# Mutating a minibinder against YabP

The target is sporulation protein YabP from Eubacteriales, or possibly one domain of it.

Target sequence: MVVEERKNIGLNNIVQNIVMENRNKLSVSGVKDVISFDDELVIIETELGLLTVKGNNLKINKLSIDTGDVSVEGEISNLGYSDPTKKSQEQGLFSKIFK

Starting minibinder: SPPIRLSRETLDILYPLLEAFLGGQRGAKRETERRLREREGEVFSSVEDLAIFVFLAMKTAGVSMAEALAVLRAFRRRLERRGLIPPSAASQ

Backbone model:
Amino acid sequence: MVVEERKNIGLNNIVQNIVMENRNKLSVSGVKDVISFDDELVIIETELGLLTVKGNNLKINKLSIDTGDVSVEGEISNLGYSDPTKKSQEQGLFSKIFK
Amino acid sequence: SPPIRLSRETLDILYPLLEAFLGGQRGAKRETERRLREREGEVFSSVEDLAIFVFLAMKTAGVSMAEALAVLRAFRRRLERRGLIPPSAASQ
């Protein structure tokens, strides 16, 4: 139901926008951390979950020092959220990337 | 946009900040400093591009987002006070 699905979490205080332009520029707000960043994979911890960006020639090209908002440029092939409780799946992904 | 060089002067501003914020994480501090030195003398297209490089150097070294941003906010203020970039967001 909507109540347990974060309906009232951070009204006007936690606003996340994800804007993708032409699959080559992605702007993300509500960023809590940048977990991984390389030319094929960017993983961003956000207020609403872990955001995975896959592609080629990816790089972070804008960073708001005051808010932590991040922009990624490159050839974006896949964009997806993970449930915050899916830690084991995300650990498996990290193991693949680093090994 | 106004280019900025990762000069010895710029590094002399950054190193004390890395000590202040990362002194308890000596591995991360040293790795950040090493990555910065690798591109010493390089001209970045803007202060924003330089900030992104410094941010990524810290993130690669394992520095948290919060600490990296704190370092960068302090770095911006010191560049402003030394007249190396114009005063800006502090006046909002």
């Amino acid at each position: 139901m909507v109540v347990e699905e974060r309906k009232n979490i951070g009204l006007n205080n936690i606003v996340q926008n994800i804007v993708m332009e032409n699959r080559n520029k992605l702007s993300v707000s509500g960023v809590k951390d940048v977990i991984s960043f390389d030319d094929e994979l960017v993983i961003i911890e956000t207020e609403l979950g872990l955001l995975t960006v896959k592609g080629n020639n990816l790089k972070i090209n804008k960073l708001s020092i005051d808010t932590g908002d991040v922009s990624v440029e490159g050839e974006i092939s896949n964009l997806g959220y993970s449930d915050p409780t899916k830690k084991s799946q995300e650990q498996g992904l990290f193991s693949k990337i680093f090994k | 946009s106004p280019p900025i060089r990762l000069s010895r002067e710029t590094l002399d501003i950054l190193y004390p900040l890395l000590e202040a914020f990362l002194g308890g994480q000596r591995g991360a501090k040293r790795e950040t400093e090493r990555r910065l030195r690798e591109r010493e003398g390089e001209v970045f297209s803007s202060v924003e591009d330089l900030a992104i490089f410094v941010f990524l150097a810290m993130k690669t070294a394992g520095v948290s987002m919060a600490e990296a941003l704190a370092v960068l906010r302090a770095f911006r203020r010191r560049l402003e006070r030394r007249g190396l970039i114009p005063p800006s967001a502090a006046s909002q």

All structures and outcomes here are computed predictions, and none has been confirmed by experiment.

## S88D

The binder's Ser88 sits in a loop near the end of the chain and makes no lasting contact with YabP. With aspartate there, the design ranks worse than the start. The complex can no longer be predicted with confidence, and the contacts don't explain why.

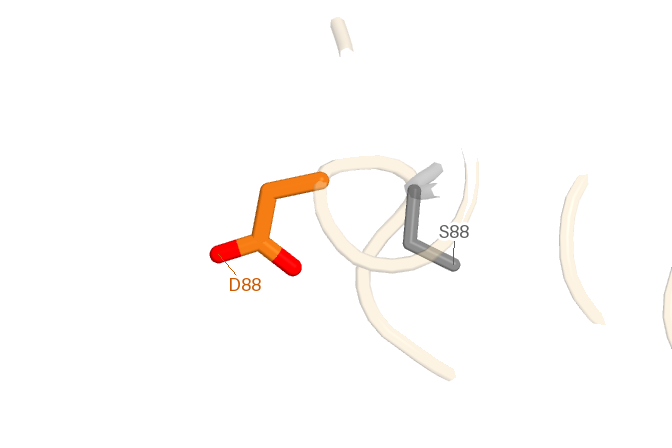
S88D, with no target residue near enough to draw; close-ups show the old side chain in gray, the new one in orange and target residues in blue. Dashes in these pictures mark polar contacts in a single prediction; the description keeps to bonds found in a majority of the models.

## L36V

Leu36, in the binder's second helix, has no regular partner on the target. Shortening it to valine leaves the ranking about the same. Val36 stays clear of YabP too, and the starting design remains the best so far.

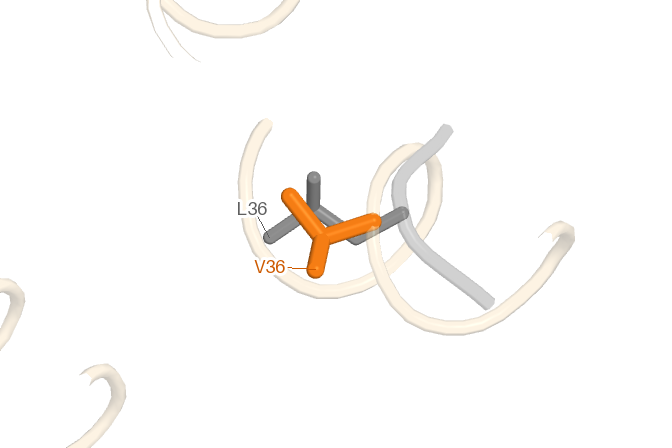
L36V, with no target residue in range.

## M65Y + R76A

Both mutations fall in the binder's fourth helix. Met65 rests against the target's Val31, Lys32, Asp33 and Gly68, while Arg76 forms a salt bridge with the target's Asp66.

The design ranks far worse, and its placement on YabP becomes uncertain. A rigid tyrosine ring may not fit where flexible methionine does, and alanine cannot form a salt bridge. Either change, or both, could be responsible.

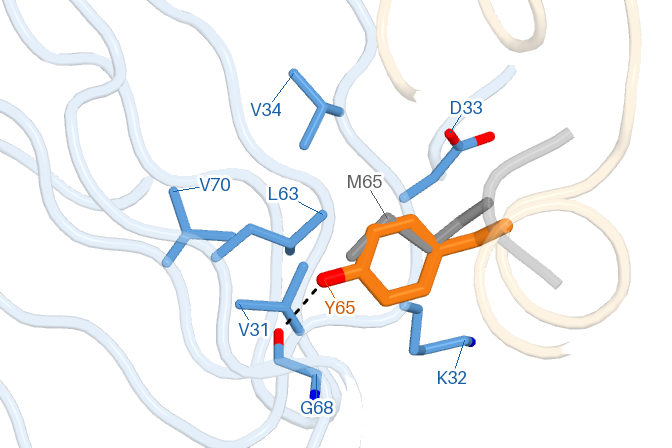
M65Y beside the target's Val31, Lys32, Asp33, Val34, Leu63, Gly68 and Val70.

## L56F

From the binder's third helix, Leu56 leans on the target's Phe37. Phenylalanine in its place ranks far worse, leaving no reliable model of the complex. Both side chains are hydrophobic, so the likely trouble is shape: a larger, flat ring may crowd this spot.

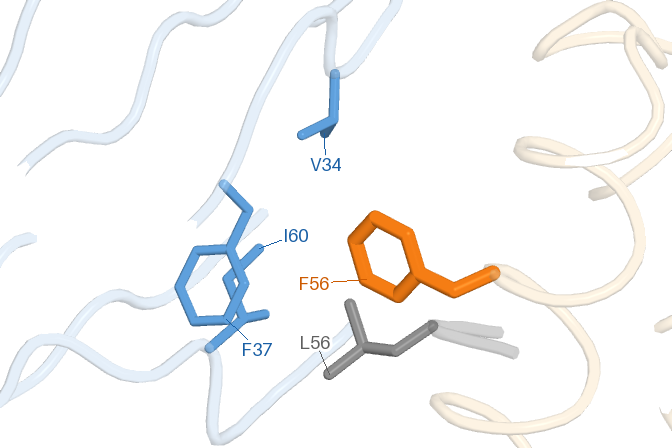
L56F with the target's Val34, Phe37 and Ile60.

## A20R

Ala20 lies in the binder's first helix, without a stable contact to YabP. The arginine version ranks far better and becomes the best design so far, so later designs inherit it.

Arg20 makes no stable contact either, so the interface offers no direct explanation. An effect on the binder's own fold or charge is possible, but that is a guess.

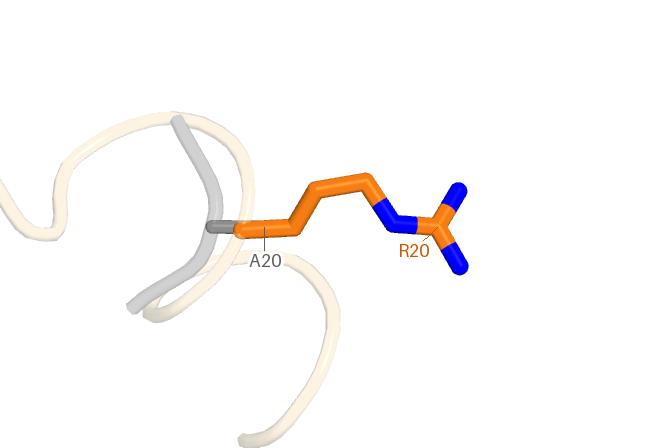
A20R, with no target residue close enough to show.

## L72Y

Leu72, on the binder's fourth helix, nestles against Ile65 in a target loop. Swapping in tyrosine ranks far worse than the best design so far, and the docking becomes doubtful. Tyrosine's extra bulk and polar hydroxyl probably sit poorly in a contact between two aliphatic side chains.

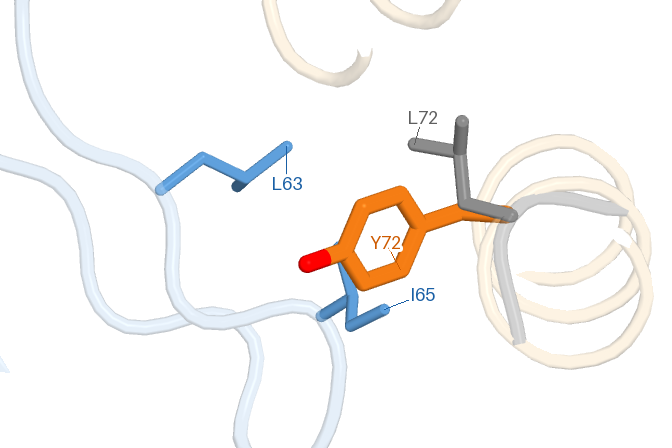
L72Y overlaid on the earlier design's pose, with the target's Leu63 and Ile65.

## F55L

Phe55, in the binder's third helix, lies against the target's Val34 and Leu63. With leucine, the design ranks far worse and has no dependable bound arrangement. Leucine keeps the hydrophobic character but may lack the reach and broad face needed to cover both strand residues.

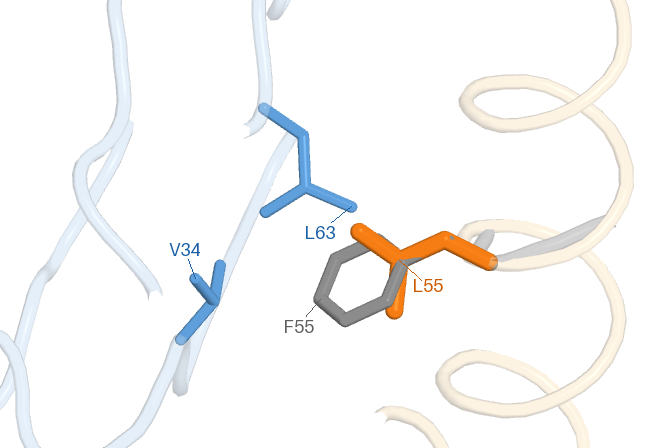
F55L overlaid on the earlier design's pose, with the target's Val34 and Leu63.

## I52W + F55L

This design combines two mutations in the binder's third helix. In the best design so far, Ile52 touches the target's Asn61 and Lys62, and Phe55 covers its Val34 and Leu63.

The pair ranks far worse, again without a trustworthy complex. F55L does that by itself, so we learn only that tryptophan at 52 does not rescue it.

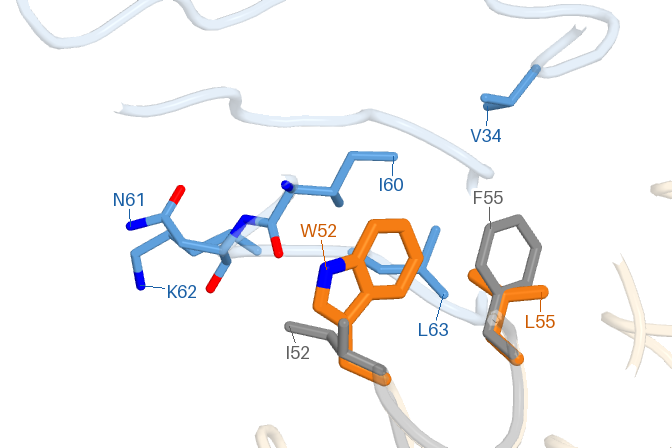
I52W + F55L overlaid on the earlier design's pose, with the target's Val34 and Ile60 through Leu63.

## I52V

Here the binder's Ile52, next to the target's Asn61 and Lys62, loses a single carbon. The result ranks better, and I52V joins A20R in the best design so far.

Val52 keeps both neighbors and also touches the target's Ile60, as Ile52 does in the starting design. The smaller side chain may let the helix settle more comfortably against this strand.

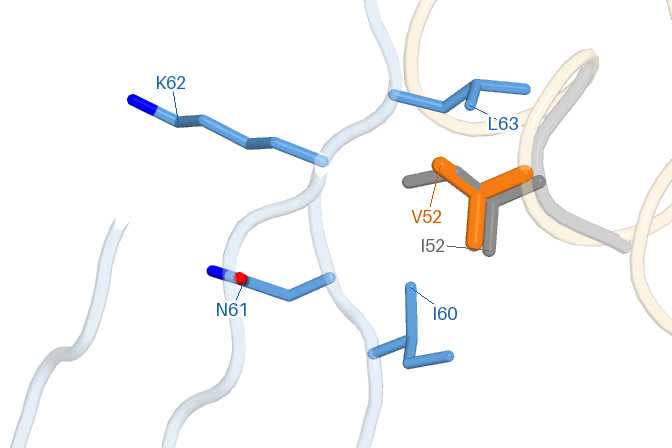
I52V beside the target's Ile60, Asn61, Lys62 and Leu63.

## A89P

Ala89, in the binder's terminal loop, has no consistent contact with YabP. Proline makes little difference to the ranking and is not kept. Pro89 also stays off the target. Elsewhere, the binder's Met65 gains a backbone hydrogen bond to the target's Asp33, with no evident benefit.

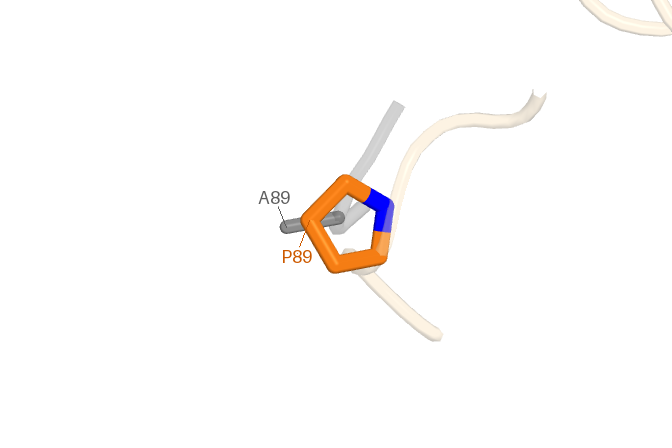
A89P, with no target residue near enough to include.

## F55W + R73K

The binder's Phe55 covers the target's Val34 and Leu63. Arg73, in the binder's fourth helix, lies against the target's Ile65 and hydrogen bonds to the backbone of Ile65 and Asp66.

Together, these conservative-looking swaps rank far worse, and the prediction gives no secure placement. Tryptophan may be too large, and lysine lacks arginine's spread of hydrogen bond donors, but the two effects cannot be separated.

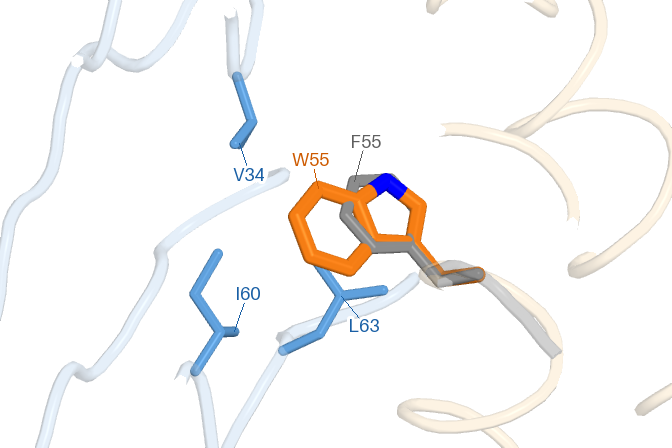
F55W overlaid on the earlier design's pose, with the target's Val34, Ile60 and Leu63.

## A90V

In the binder's terminal loop, Ala90 just grazes the target's Asp66. The valine design ranks worse and is set aside. Val90 loses that faint contact, while the backbone hydrogen bond between the binder's Met65 and the target's Asp33 appears again. These small shifts don't clearly account for the drop.

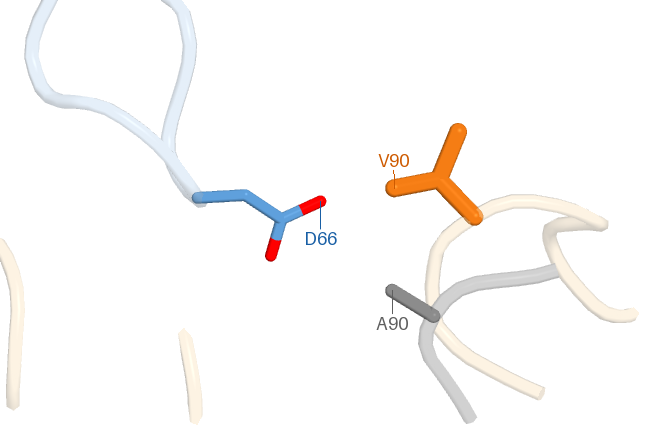
A90V near the target's Asp66.

## R73E

This mutation reverses the charge of the binder's Arg73, which holds the backbone of the target's Ile65 and Asp66. It ranks far worse, and where the binder sits is no longer clear. Glutamate cannot donate hydrogen bonds to backbone carbonyls, and its negative charge probably repels Asp66.

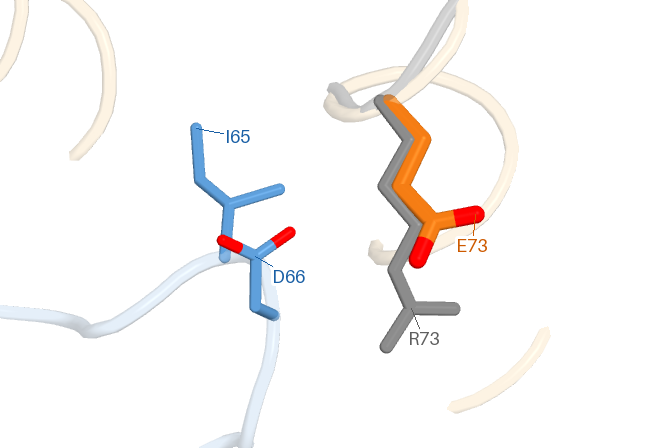
R73E overlaid on the earlier design's pose, with the target's Ile65 and Asp66.

## A51Y + A70P

Ala51, in the binder's third helix, only brushes the target's Ile65. Ala70, in the fourth, has no persistent target contact. Changing both ranks better, and the pair is carried forward with A20R and I52V.

Tyr51 now rests against Ile65, while Pro70 stays off the target. The binder's Lys59 gains a hydrogen bond to the backbone of the target's Val34, and the backbone bond from its Met65 to the target's Asp33 forms. Covering more of Ile65 is a plausible reason for the gain, but proline could also reshape its helix, and neither mutation is tested alone.

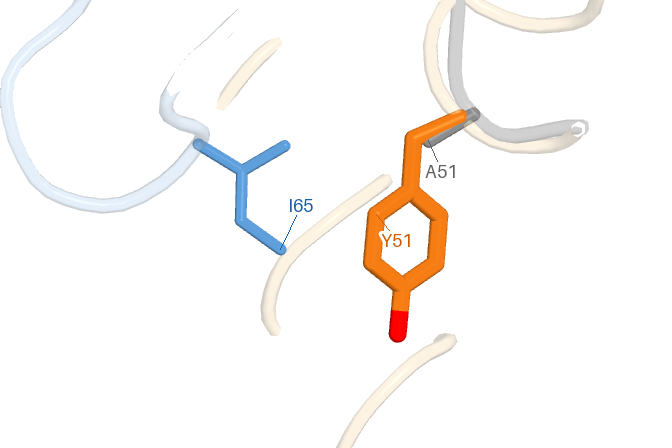
A51Y beside the target's Ile65.

## M65E

The binder's Met65 contacts the target's Val31, Lys32, Asp33 and Gly68, and now has that backbone hydrogen bond to Asp33. Glutamate here ranks far worse, with no convincing docked structure. It would place a negative charge beside Asp33, in a site that seems to suit a flexible, nonpolar chain. That reading also fits the earlier design containing M65Y.

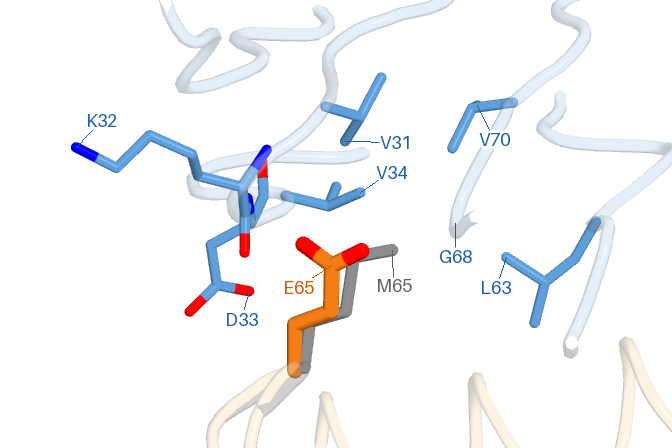
M65E overlaid on the earlier design's pose, with the target's Val31 through Val34, Leu63, Gly68 and Val70.

## R73F

Phenylalanine replaces the binder's Arg73, which both leans on the target's Ile65 and bonds to the backbone of Ile65 and Asp66. The design ranks far worse.

Phe73 still touches Ile65, but the hydrogen bonds are gone, and the binder's Leu69 loses its own contact with Ile65. Hydrophobic contact alone seems insufficient here. Arginine's hydrogen bonding group, absent from the lysine and glutamate designs too, is probably what matters.

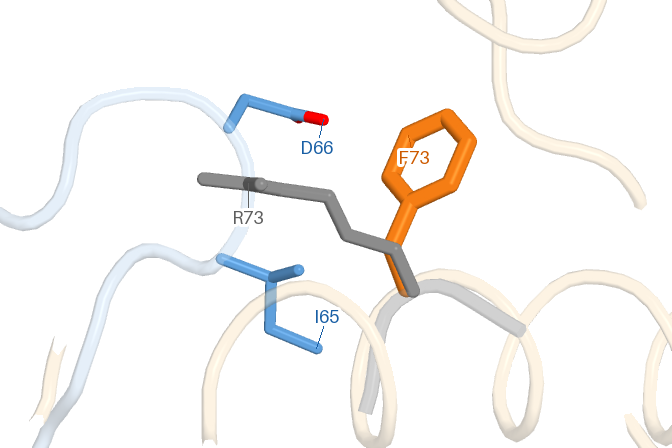
R73F with the target's Ile65 and Asp66.

## The final design

The best design overall carries A20R + A51Y + I52V + A70P. It ranks far better than the start, and its interface is predicted with confidence.

Final sequence: SPPIRLSRETLDILYPLLERFLGGQRGAKRETERRLREREGEVFSSVEDLYVFVFLAMKTAGVSMAEALPVLRAFRRRLERRGLIPPSAASQ

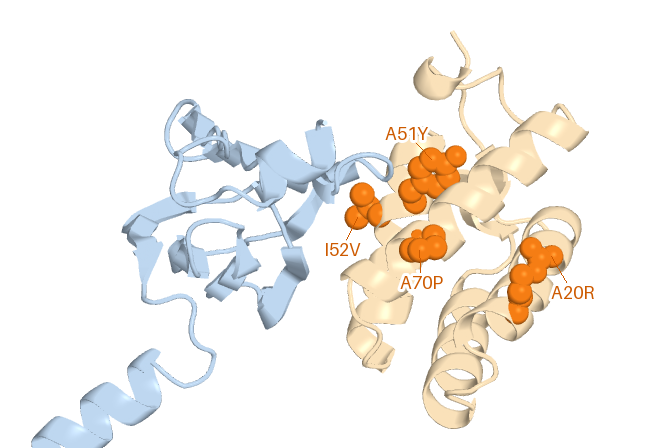
The final complex, with YabP in pale blue, the binder in pale orange and side chains that differ from the start as orange spheres.

## What YabP wants from a binder

The predictions favor closely fitted hydrophobic side chains on the binder's third and fourth helices. Along the target's strands, that means a small valine at binder position 52 against Ile60 and Lys62, phenylalanine at 55 over Val34 and Leu63, and leucine at 56 against Phe37. A flexible methionine suits position 65, beside the target's Val31 through Asp33 and Gly68. The binder's Tyr51, Leu69 and Leu72 gather around the target's Ile65, though Tyr51 is only tested together with Pro70.

Positive side chains complete the modelled interface. The binder's Arg73 holds the backbone of the target's Ile65 and Asp66, while its Arg76 pairs with Asp66 and its Lys59 with Asp33. The evidence is strongest for Arg73, since Arg76 is never changed alone and Lys59 is never changed at all. Arg20 is also favored, for reasons the contacts don't reveal.

The predictions argue against acidic residues at binder positions 65 and 73, aromatic rings at 56, 72 and 73, and shrinking Phe55 to leucine. Even the terminal loop deserves care, as both Asp88 and Val90 rank worse there.